Antibody Fv variants against the ribonuclease VapC

The target is the bacterial ribonuclease VapC: MMVHLDTSVLVDALTGARRSFPPLERAVSRGHVIAISALALYEWVRGPRTPEEREDQEALLPSGEARGFGPAEAVRAADLYRALKRARGRDMDIAIAACALEHGARLWTLNPDDFQDIPGLRLYGDELKG

The starting Fv, with its heavy chain (HC) and light chain (LC) each numbered sequentially, is: VH: QVQLVQSGAEVKKPGSSVKVSCKASGYTSVLYIISWVRQAPGQGLEWIGGITTYNGNTNYNAKFQGRVTITVDKSTTTAYMELSSLRSEDTAVYFCARSELGLRNRAFDVWGQGTTVTVSS VL: DIQMTQSPSSLSASVGDRVTITCKASQSINNKLAWYQQKPGKAPKFLIYAASSLDSGVPDRFSGSGSGTDFTLTISSLQPEDFATYFCQQSSGKSSTFGQGTKLEIK

The two are predicted to dock like this:
């Protein structure tokens, strides 16, 4: 299946203790296709990344293959915003969720509570909660 | 206990091509780079290029670009290096080596045994 | 393109000696430097990454230091099995470069 990583997973996999790197490797081994949105790429690149961390990200998830945020994603994000009871201050998360929905992807995040109220969104890692 | 096992020695004529294989065995991660390094007789180590096995992205030393193709067959966990338009100066031992994404600054922590390629008329 | 220059090209030393091999990068590589040992007829053996971090099973007599452009491999008390050629390596971006090697001969 297709799995979009949010920034929390990408950071936790490729920086620091790299705690999400083994689960990421297992997801790829199981045949899942991993991707990031251009929005997650933006959050990754603007952060305090070393050149080595950027090189690892480019090797694994090339910036040129990041999923774009176009008119379809914009309309879906707006529809989600209007449907949510608490949307204010969540613009980036809602846009990332809209991108996952438009691509038929599950979202992988270390912050599932931030996404649990988004209609139609499926999270990757339900097996990890098991 | 990852091992890299390479194909056997080859003798080639100038102008021909050689294709060397590198099979990974043992417990193998899917997020790694296979690189190719050669060593001419009495000489140092020369990096040829590498391939990220997950997505097939390659990087080549500019010296070899246009003559080298590195590929991977994920179903057999085997990487290949093909060098075309062979010349006598391509006579060397060709090594494959592994690095893992995100570990040890991508140092080559596992090496194949080497494949001797001799180019002579 | 980053060039790596090792010094000396060769040296002779006795068992028990302290040996120092240097590696100089043509531009800063931070600490992205590895050291390898190669014995005749064998593949290189990985010793050190990140300039100073020893791989598992590497004897304590080996140490590495440096950052930026100047790096050093030290063997504190040379043993007979340390007779080999030593290579430094940098990996930056999408490429990799080795030093030309230092041949260590036992007197």
């Amino acid at each position: 299946m297709m799995v979009h990583l949010d920034t929390s997973v990408l950071v936790d996999a490729l920086t620091g203790a790299r705690r999400s790197f083994p689960p990421l490797e297992r997801a790829v081994s199981r045949g899942h296709v991993i991707a990031i949105s251009a929005l997650a790429l933006y959050e990754w690149v603007r952060g305090p990344r070393t050149p080595e961390e950027r090189e690892d990200q480019e090797a694994l998830l090339p910036s040129g293959e990041a999923r774009g945020f176009g008119p379809a994603e914009a309309v879906r994000a707006a529809d989600l915003y209007r449907a949510l009871k608490r949307a204010r201050g969540r613009d980036m998360d809602i846009a990332i969720a809209a991108c996952a929905l438009e691509h038929g992807a599950r979202l992988w995040t270390l912050n599932p509570d931030d996404f649990q109220d988004i209609p139609g969104l499926r999270l990757y890692g339900d097996e990890l909660k098991g | 206990q990852v091992q890299l096992v390479q194909s056997g020695a080859e003798v080639k004529k100038p102008g021909s091509s050689v294709k060397v294989s590198c099979k990974a065995s043992g417990y193998t991660s899917v997020l790694y780079i296979i690189s190719w390094v050669r060593q001419a007789p009495g000489q140092g180590l020369e990096w040829i290029g590498g391939i990220t096995t997950y997505n097939g992205n390659t990087n080549y030393n500019a010296k070899f670009q246009g003559r080298v193709t590195i590929t991977v067959d994920k179903s057999t966990t085997t990487a290949y290096m093909e060098l075309s338009s062979l010349r006598s100066e391509d006579t060397a031992v060709y090594f494959c080596a592994r690095s893992e994404l995100g570990l040890r600054n991508r140092a080559f922590d596992v090496w194949g045994q080497g494949t001797t390629v001799t180019v002579s008329s | 393109d980053i060039q790596m220059t090792q010094s000396p090209s060769s040296l002779s030393a006795s068992v028990g000696d302290r040996v120092t091999i240097t590696c100089k990068a043509s531009q800063s590589i931070n600490n992205k430097l590895a050291w390898y040992q190669q014995k005749p007829g064998k593949a290189p053996k990985f010793l050190i990454y990140a300039a100073s971090s020893l791989d598992s099973g590497v004897p304590d007599r080996f140490s590495g230091s440096g950052s930026g452009t100047d790096f050093t491999l030290t063997i504190s008390s040379l043993q007979p099995e340390d007779f080999a050629t030593y290579f430094c390596q940098q990996s930056s971006g999408k490429s990799s470069t080795f030093g030309q090697g230092t041949k260590l001969e036992i007197k």

All structures and binding effects described here are computed predictions, not experimental measurements.

1. LC p.Gly93Phe, in CDR-L3, improves predicted binding and becomes the running best. The glycine backbone hydrogen-bonds to VapC Glu55; phenylalanine gives up that bond and rests against VapC Glu58 and Ala59. Nearby, HC Leu101 gains contact with VapC Ala59, and HC Asn105 with VapC Glu52. Covering this helical surface probably outweighs the lost bond.

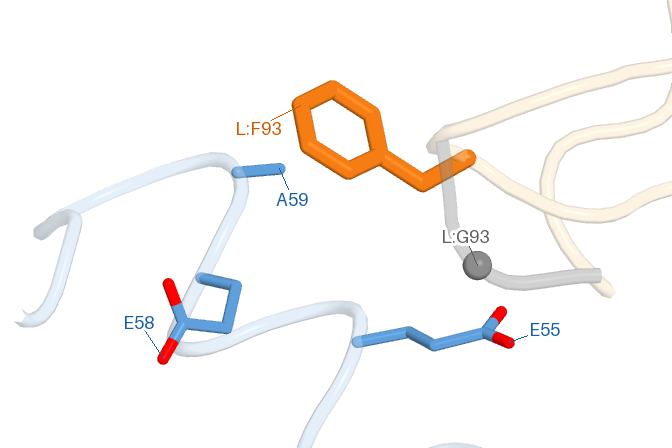
LC p.Gly93Phe, with the old binder overlaid on the new pose, shows the old residue in gray, the new in orange and VapC Glu55, Glu58 and Ala59 in blue. The close-ups each come from a single predicted structure, whose polar contacts are dashed; a bond that most other predictions lack is treated as absent in the text.

2. HC p.Leu101Phe, in CDR-H3, leaves predicted binding essentially unchanged and is not kept. The ring still touches VapC Ala59 but trades Leu60 for Phe21, while other CDR-H3 residues lose interactions with VapC Arg18, Glu52 and Glu55. The new aromatic contact may only offset these losses.

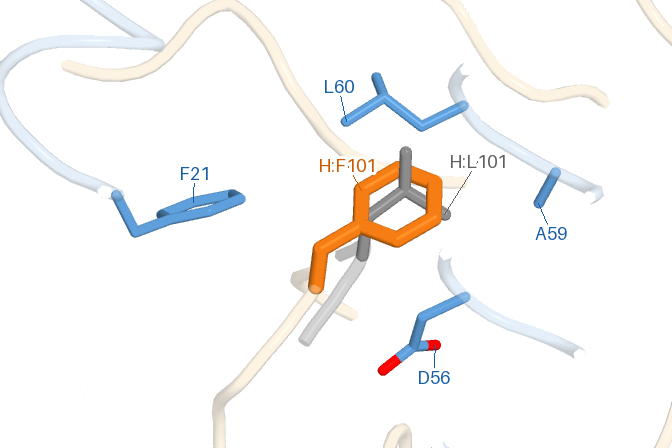
HC p.Leu101Phe is shown with VapC Phe21, Asp56, Ala59 and Leu60.

3. With LC p.Phe93Leu, computed binding goes up, and the substitution is carried forward. Leucine keeps the contacts with VapC Glu58 and Ala59, adds packing against Glu55 and restores the backbone hydrogen bond to it. The smaller side chain seems to cover the helix while still letting the backbone approach.

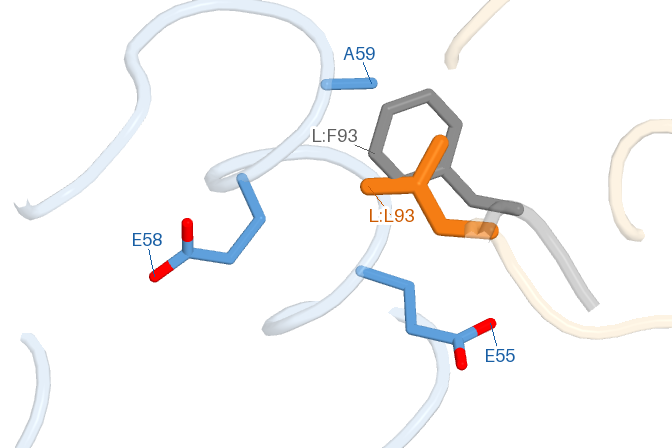
LC p.Phe93Leu is shown with VapC Glu55, Glu58 and Ala59.

4. HC p.Arg106Tyr, in CDR-H3, is predicted to be advantageous and joins the running best. Arginine forms salt bridges with VapC Glu52, Glu55 and Asp56; tyrosine lies against Glu55 and Ala59 and hydrogen-bonds to Asp56. Despite its acidity, this patch may favor a ring with a polar tip, since exposed salt bridges compete with water.

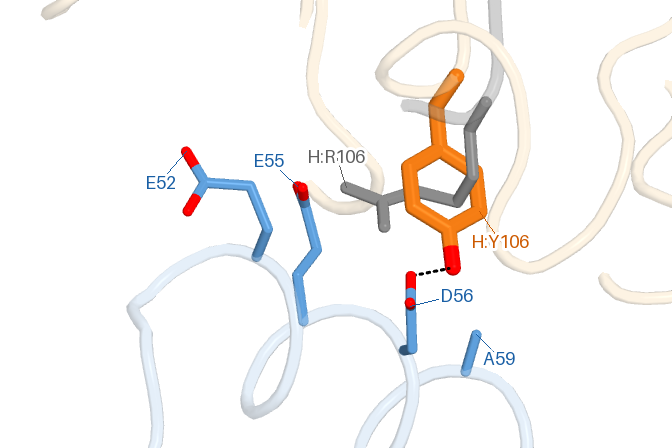
HC p.Arg106Tyr is shown with VapC Glu52, Glu55, Asp56 and Ala59.

5. HC p.Leu31Met, in CDR-H1, is predicted to be tolerated without benefit, so leucine stays. Both side chains touch VapC Phe21, Glu25, Val28 and Leu60. This largely nonpolar patch apparently accepts either of these similarly sized hydrophobic residues.

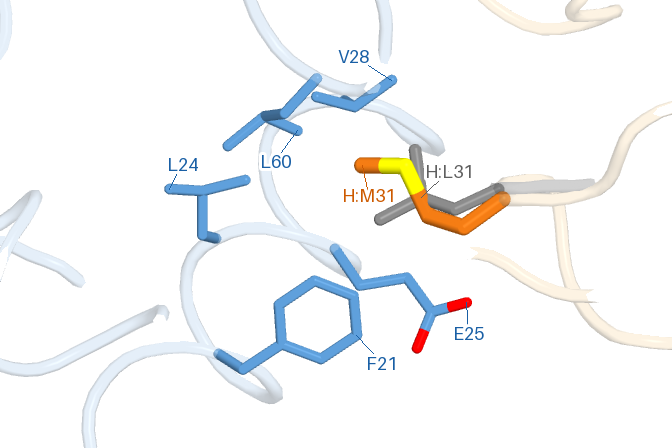
HC p.Leu31Met is shown with VapC Phe21, Leu24, Glu25, Val28 and Leu60.

6. The HC p.Tyr106Phe variant is predicted to bind more weakly and is dropped. The ring still meets VapC Glu55 and Ala59, but without the hydroxyl it cannot hydrogen-bond to Asp56. HC Leu101 also loses contact with VapC Phe21. As the residues differ only by the hydroxyl, its bond probably contributes to tyrosine's advantage.

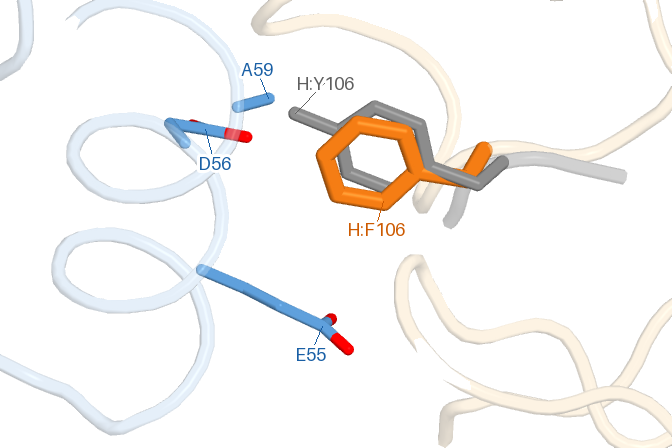
HC p.Tyr106Phe is shown with VapC Glu55, Asp56 and Ala59.

7. HC p.Gly102Pro, in CDR-H3, ranks about level with the running best, which keeps glycine. A backbone hydrogen bond to VapC Arg18 gives way to packing against Arg18 and Phe21. HC Tyr106 gains bonds to the backbone of VapC Glu55 and Asp56, while HC Leu101 loses VapC Phe21. The gains and losses appear to cancel.

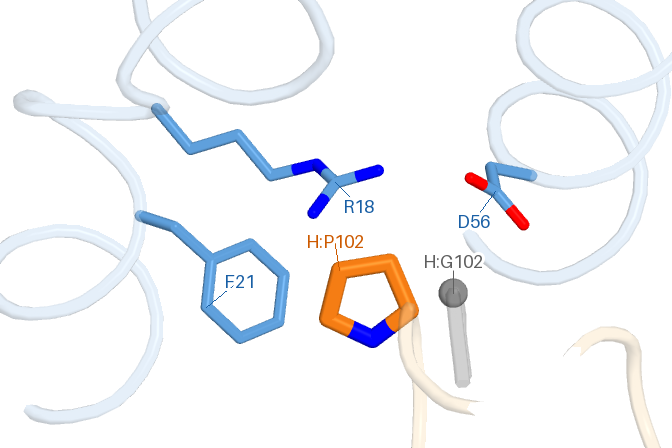
HC p.Gly102Pro is shown with VapC Arg18, Phe21 and Asp56.

8. HC p.Leu101Ile ranks higher and becomes the running best. Leucine touches VapC Phe21, Ala59 and Leu60, whereas isoleucine in this model touches only Ala59, and HC Asn55 loses its bond to the VapC Ala59 backbone. The contacts do not explain the gain. A side chain branched close to the backbone might steady the loop, but that is conjecture.

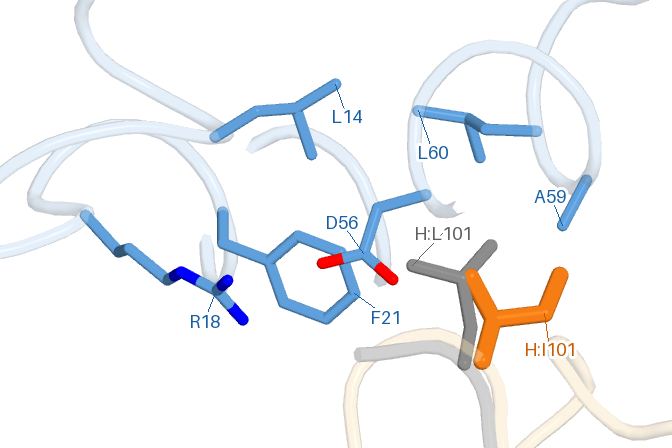
HC p.Leu101Ile is shown with VapC Leu14, Arg18, Phe21, Asp56, Ala59 and Leu60.

9. With HC p.Tyr106Ile, predicted binding is greatly reduced, and tyrosine stays. Isoleucine retains contact with VapC Glu55 but loses both the Ala59 packing and the Asp56 hydrogen bond. New bonds from HC Gly102 to VapC Asp56 and from LC Ser92 to VapC Glu55 do not compensate. Together with variant 6, this suggests that the ring's reach and the hydroxyl both matter.

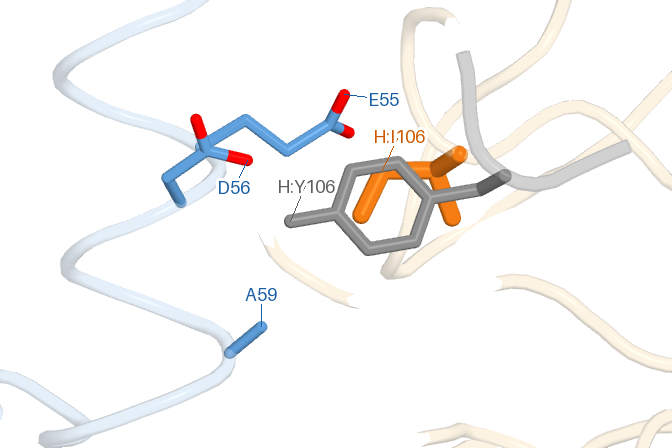
HC p.Tyr106Ile is shown with VapC Glu55, Asp56 and Ala59.

10. The variant with HC p.Tyr54His, in CDR-H2, is predicted to bind more tightly and is carried forward. Tyrosine touches VapC Val28 and Ile34 and bonds to the Ile34 backbone; histidine touches Val28 and Leu60 and bonds to the Leu60 backbone. Hydrogen bonds also form from HC Val30 to VapC Glu25 and from HC Asn55 to VapC Ala59. The shorter side chain may seat more comfortably here.

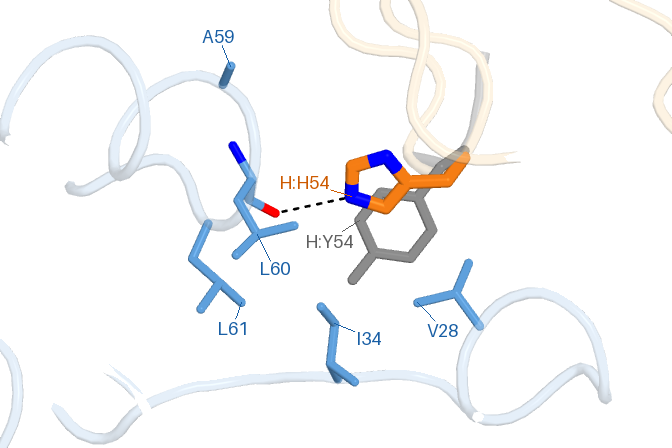
HC p.Tyr54His is shown with VapC Val28, Ile34, Ala59, Leu60 and Leu61.

11. LC p.Lys32Arg, in CDR-L1, makes no appreciable difference to computed binding, and lysine is retained. Either residue forms a salt bridge with VapC Glu55, so the shape of the charged group seems to matter little.

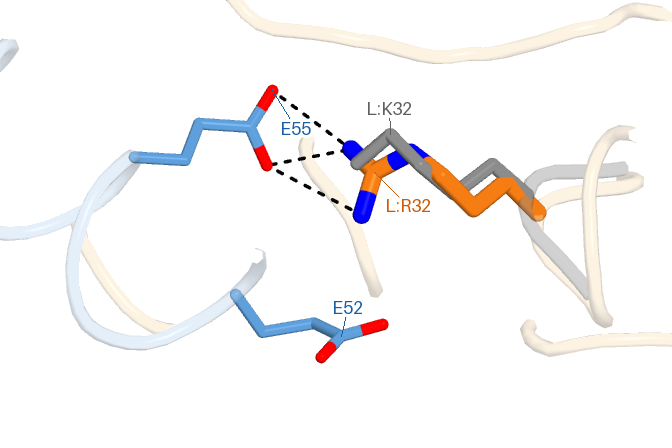
LC p.Lys32Arg is shown with VapC Glu52 and Glu55.

12. HC p.His54Phe is predicted to be roughly neutral and is not adopted. Phenylalanine keeps VapC Val28 and Leu60 and adds Ile34, but the bond to the Leu60 backbone disappears, as does that from HC Val30 to VapC Glu25. Histidine's bond thus looks replaceable by packing, and its edge over tyrosine may come from being shorter, as phenylalanine also is.

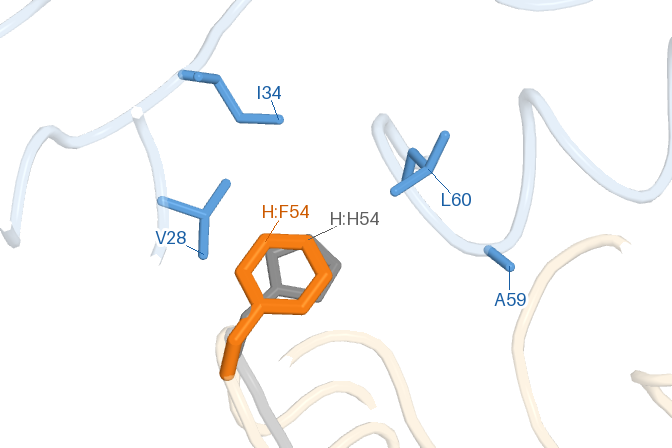
HC p.His54Phe is shown with VapC Val28, Ile34, Ala59 and Leu60.

13. After HC p.Val30Gln, in CDR-H1, predicted binding is about the same, so valine stays. Valine contacts VapC Glu25, Val28 and Ser29 and bonds to Glu25 through its backbone; glutamine touches only Ser29. The lost interactions apparently contribute little.

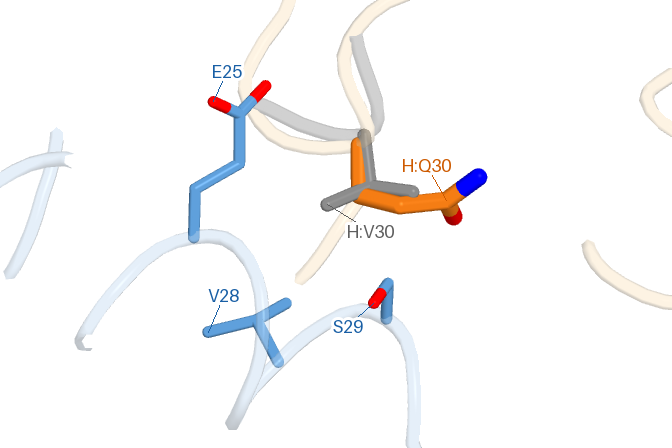
HC p.Val30Gln is shown with VapC Glu25, Val28 and Ser29.

14. HC p.Asn105Arg, in CDR-H3, ranks alongside the running best and is not kept. Asparagine only grazes VapC Glu52, whereas arginine lies against it and forms salt bridges with Glu55 and Asp56. HC Asn55 loses its bond to VapC Ala59. The cost of stripping water from the charges may cancel the benefit of pairing them.

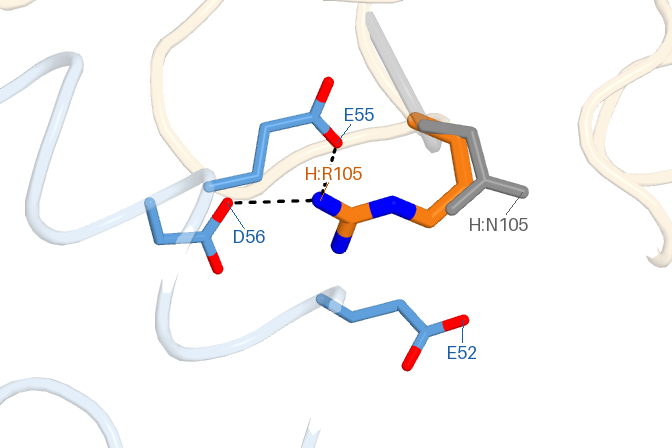
HC p.Asn105Arg is shown with VapC Glu52, Glu55 and Asp56.

15. HC p.Ile101Trp is predicted to be strongly damaging and is discarded. In the running best, isoleucine touches VapC Ala59 and Leu60. Tryptophan also reaches Leu14, Arg18, Phe21 and Asp56 and bonds to the Asp56 backbone, but HC Val30 and HC Asn55 lose their bonds to VapC Glu25 and Ala59, respectively. The bulky ring may crowd the site and unseat neighboring loops.

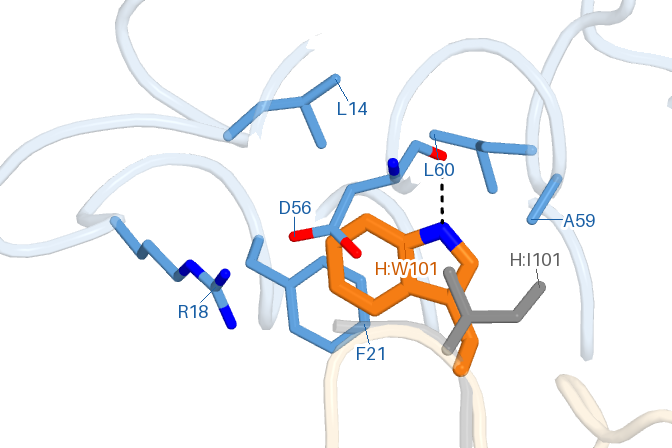
HC p.Ile101Trp is shown with VapC Leu14, Arg18, Phe21, Asp56, Ala59 and Leu60.

16. With HC p.Val30Ile, computed binding holds roughly steady, and valine remains. Isoleucine keeps VapC Val28 and Ser29 but loses the packing and backbone bond with Glu25. As with glutamine, the position appears permissive.

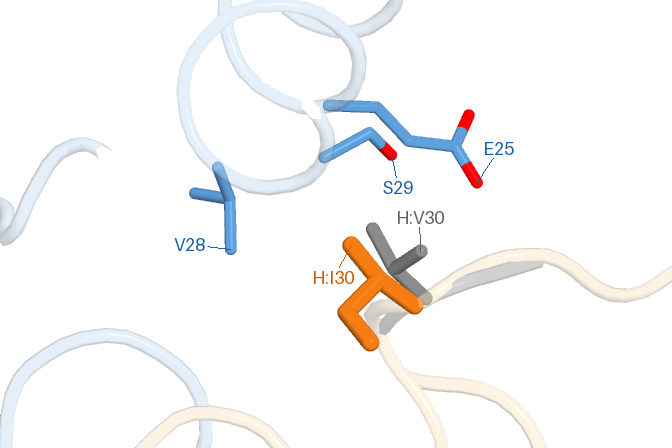
HC p.Val30Ile is shown with VapC Glu25, Val28 and Ser29.

17. HC p.Asn55Val, in CDR-H2, leaves predicted binding effectively unchanged and is not carried forward. A hydrogen bond to the VapC Ala59 backbone is exchanged for nonpolar contact with Pro62, in a VapC loop. These interactions seem to be of similar value.

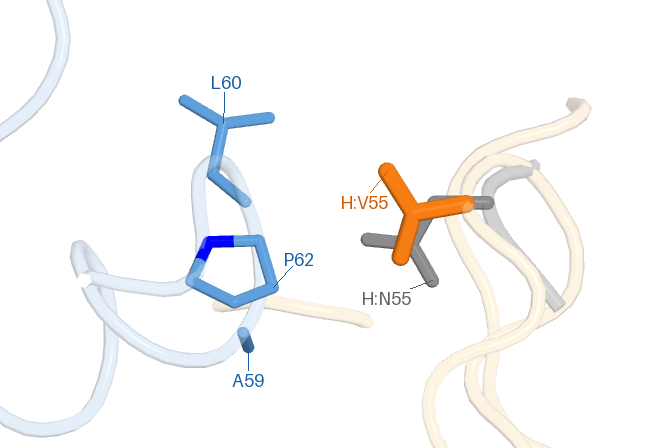
HC p.Asn55Val is shown with VapC Ala59, Leu60 and Pro62.

The best design overall is variant 10, which carries HC p.Tyr54His + HC p.Leu101Ile + HC p.Arg106Tyr + LC p.Gly93Leu. It ranks far higher than the starting Fv, and its interface is predicted with confidence.

Its sequence is: VH: QVQLVQSGAEVKKPGSSVKVSCKASGYTSVLYIISWVRQAPGQGLEWIGGITTHNGNTNYNAKFQGRVTITVDKSTTTAYMELSSLRSEDTAVYFCARSEIGLRNYAFDVWGQGTTVTVSS VL: DIQMTQSPSSLSASVGDRVTITCKASQSINNKLAWYQQKPGKAPKFLIYAASSLDSGVPDRFSGSGSGTDFTLTISSLQPEDFATYFCQQSSLKSSTFGQGTKLEIK

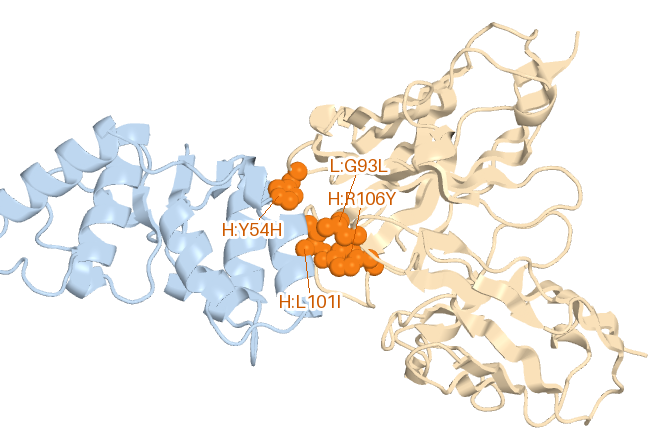
The whole final complex is shown with VapC in pale blue, the Fv in pale orange and the side chains that differ from the start as orange spheres.

The predictions favor a binder that covers the VapC helical surface from Glu55 to Leu60 with well-fitted, uncharged side chains. HC position 106 does best with tyrosine, whose ring spans VapC Glu55 and Ala59 while its hydroxyl bonds to Asp56. LC position 93 favors leucine, which combines packing with a backbone bond to VapC Glu55, and HC position 101 favors the compact isoleucine against VapC Ala59 and Leu60.

Around VapC Val28 and Leu60, the models prefer histidine or phenylalanine to tyrosine at HC position 54 and accept leucine or methionine at HC position 31. Lysine or arginine at LC position 32 pairs with VapC Glu55, and HC positions 30, 55, 102 and 105 tolerate the substitutions tried.

The changes to avoid are removing the hydroxyl or ring of HC Tyr106 and placing tryptophan at HC position 101. Extra salt bridges to the acidic patch bring no predicted gain in this series, and a side chain that touches more of VapC is not necessarily expected to bind it more tightly.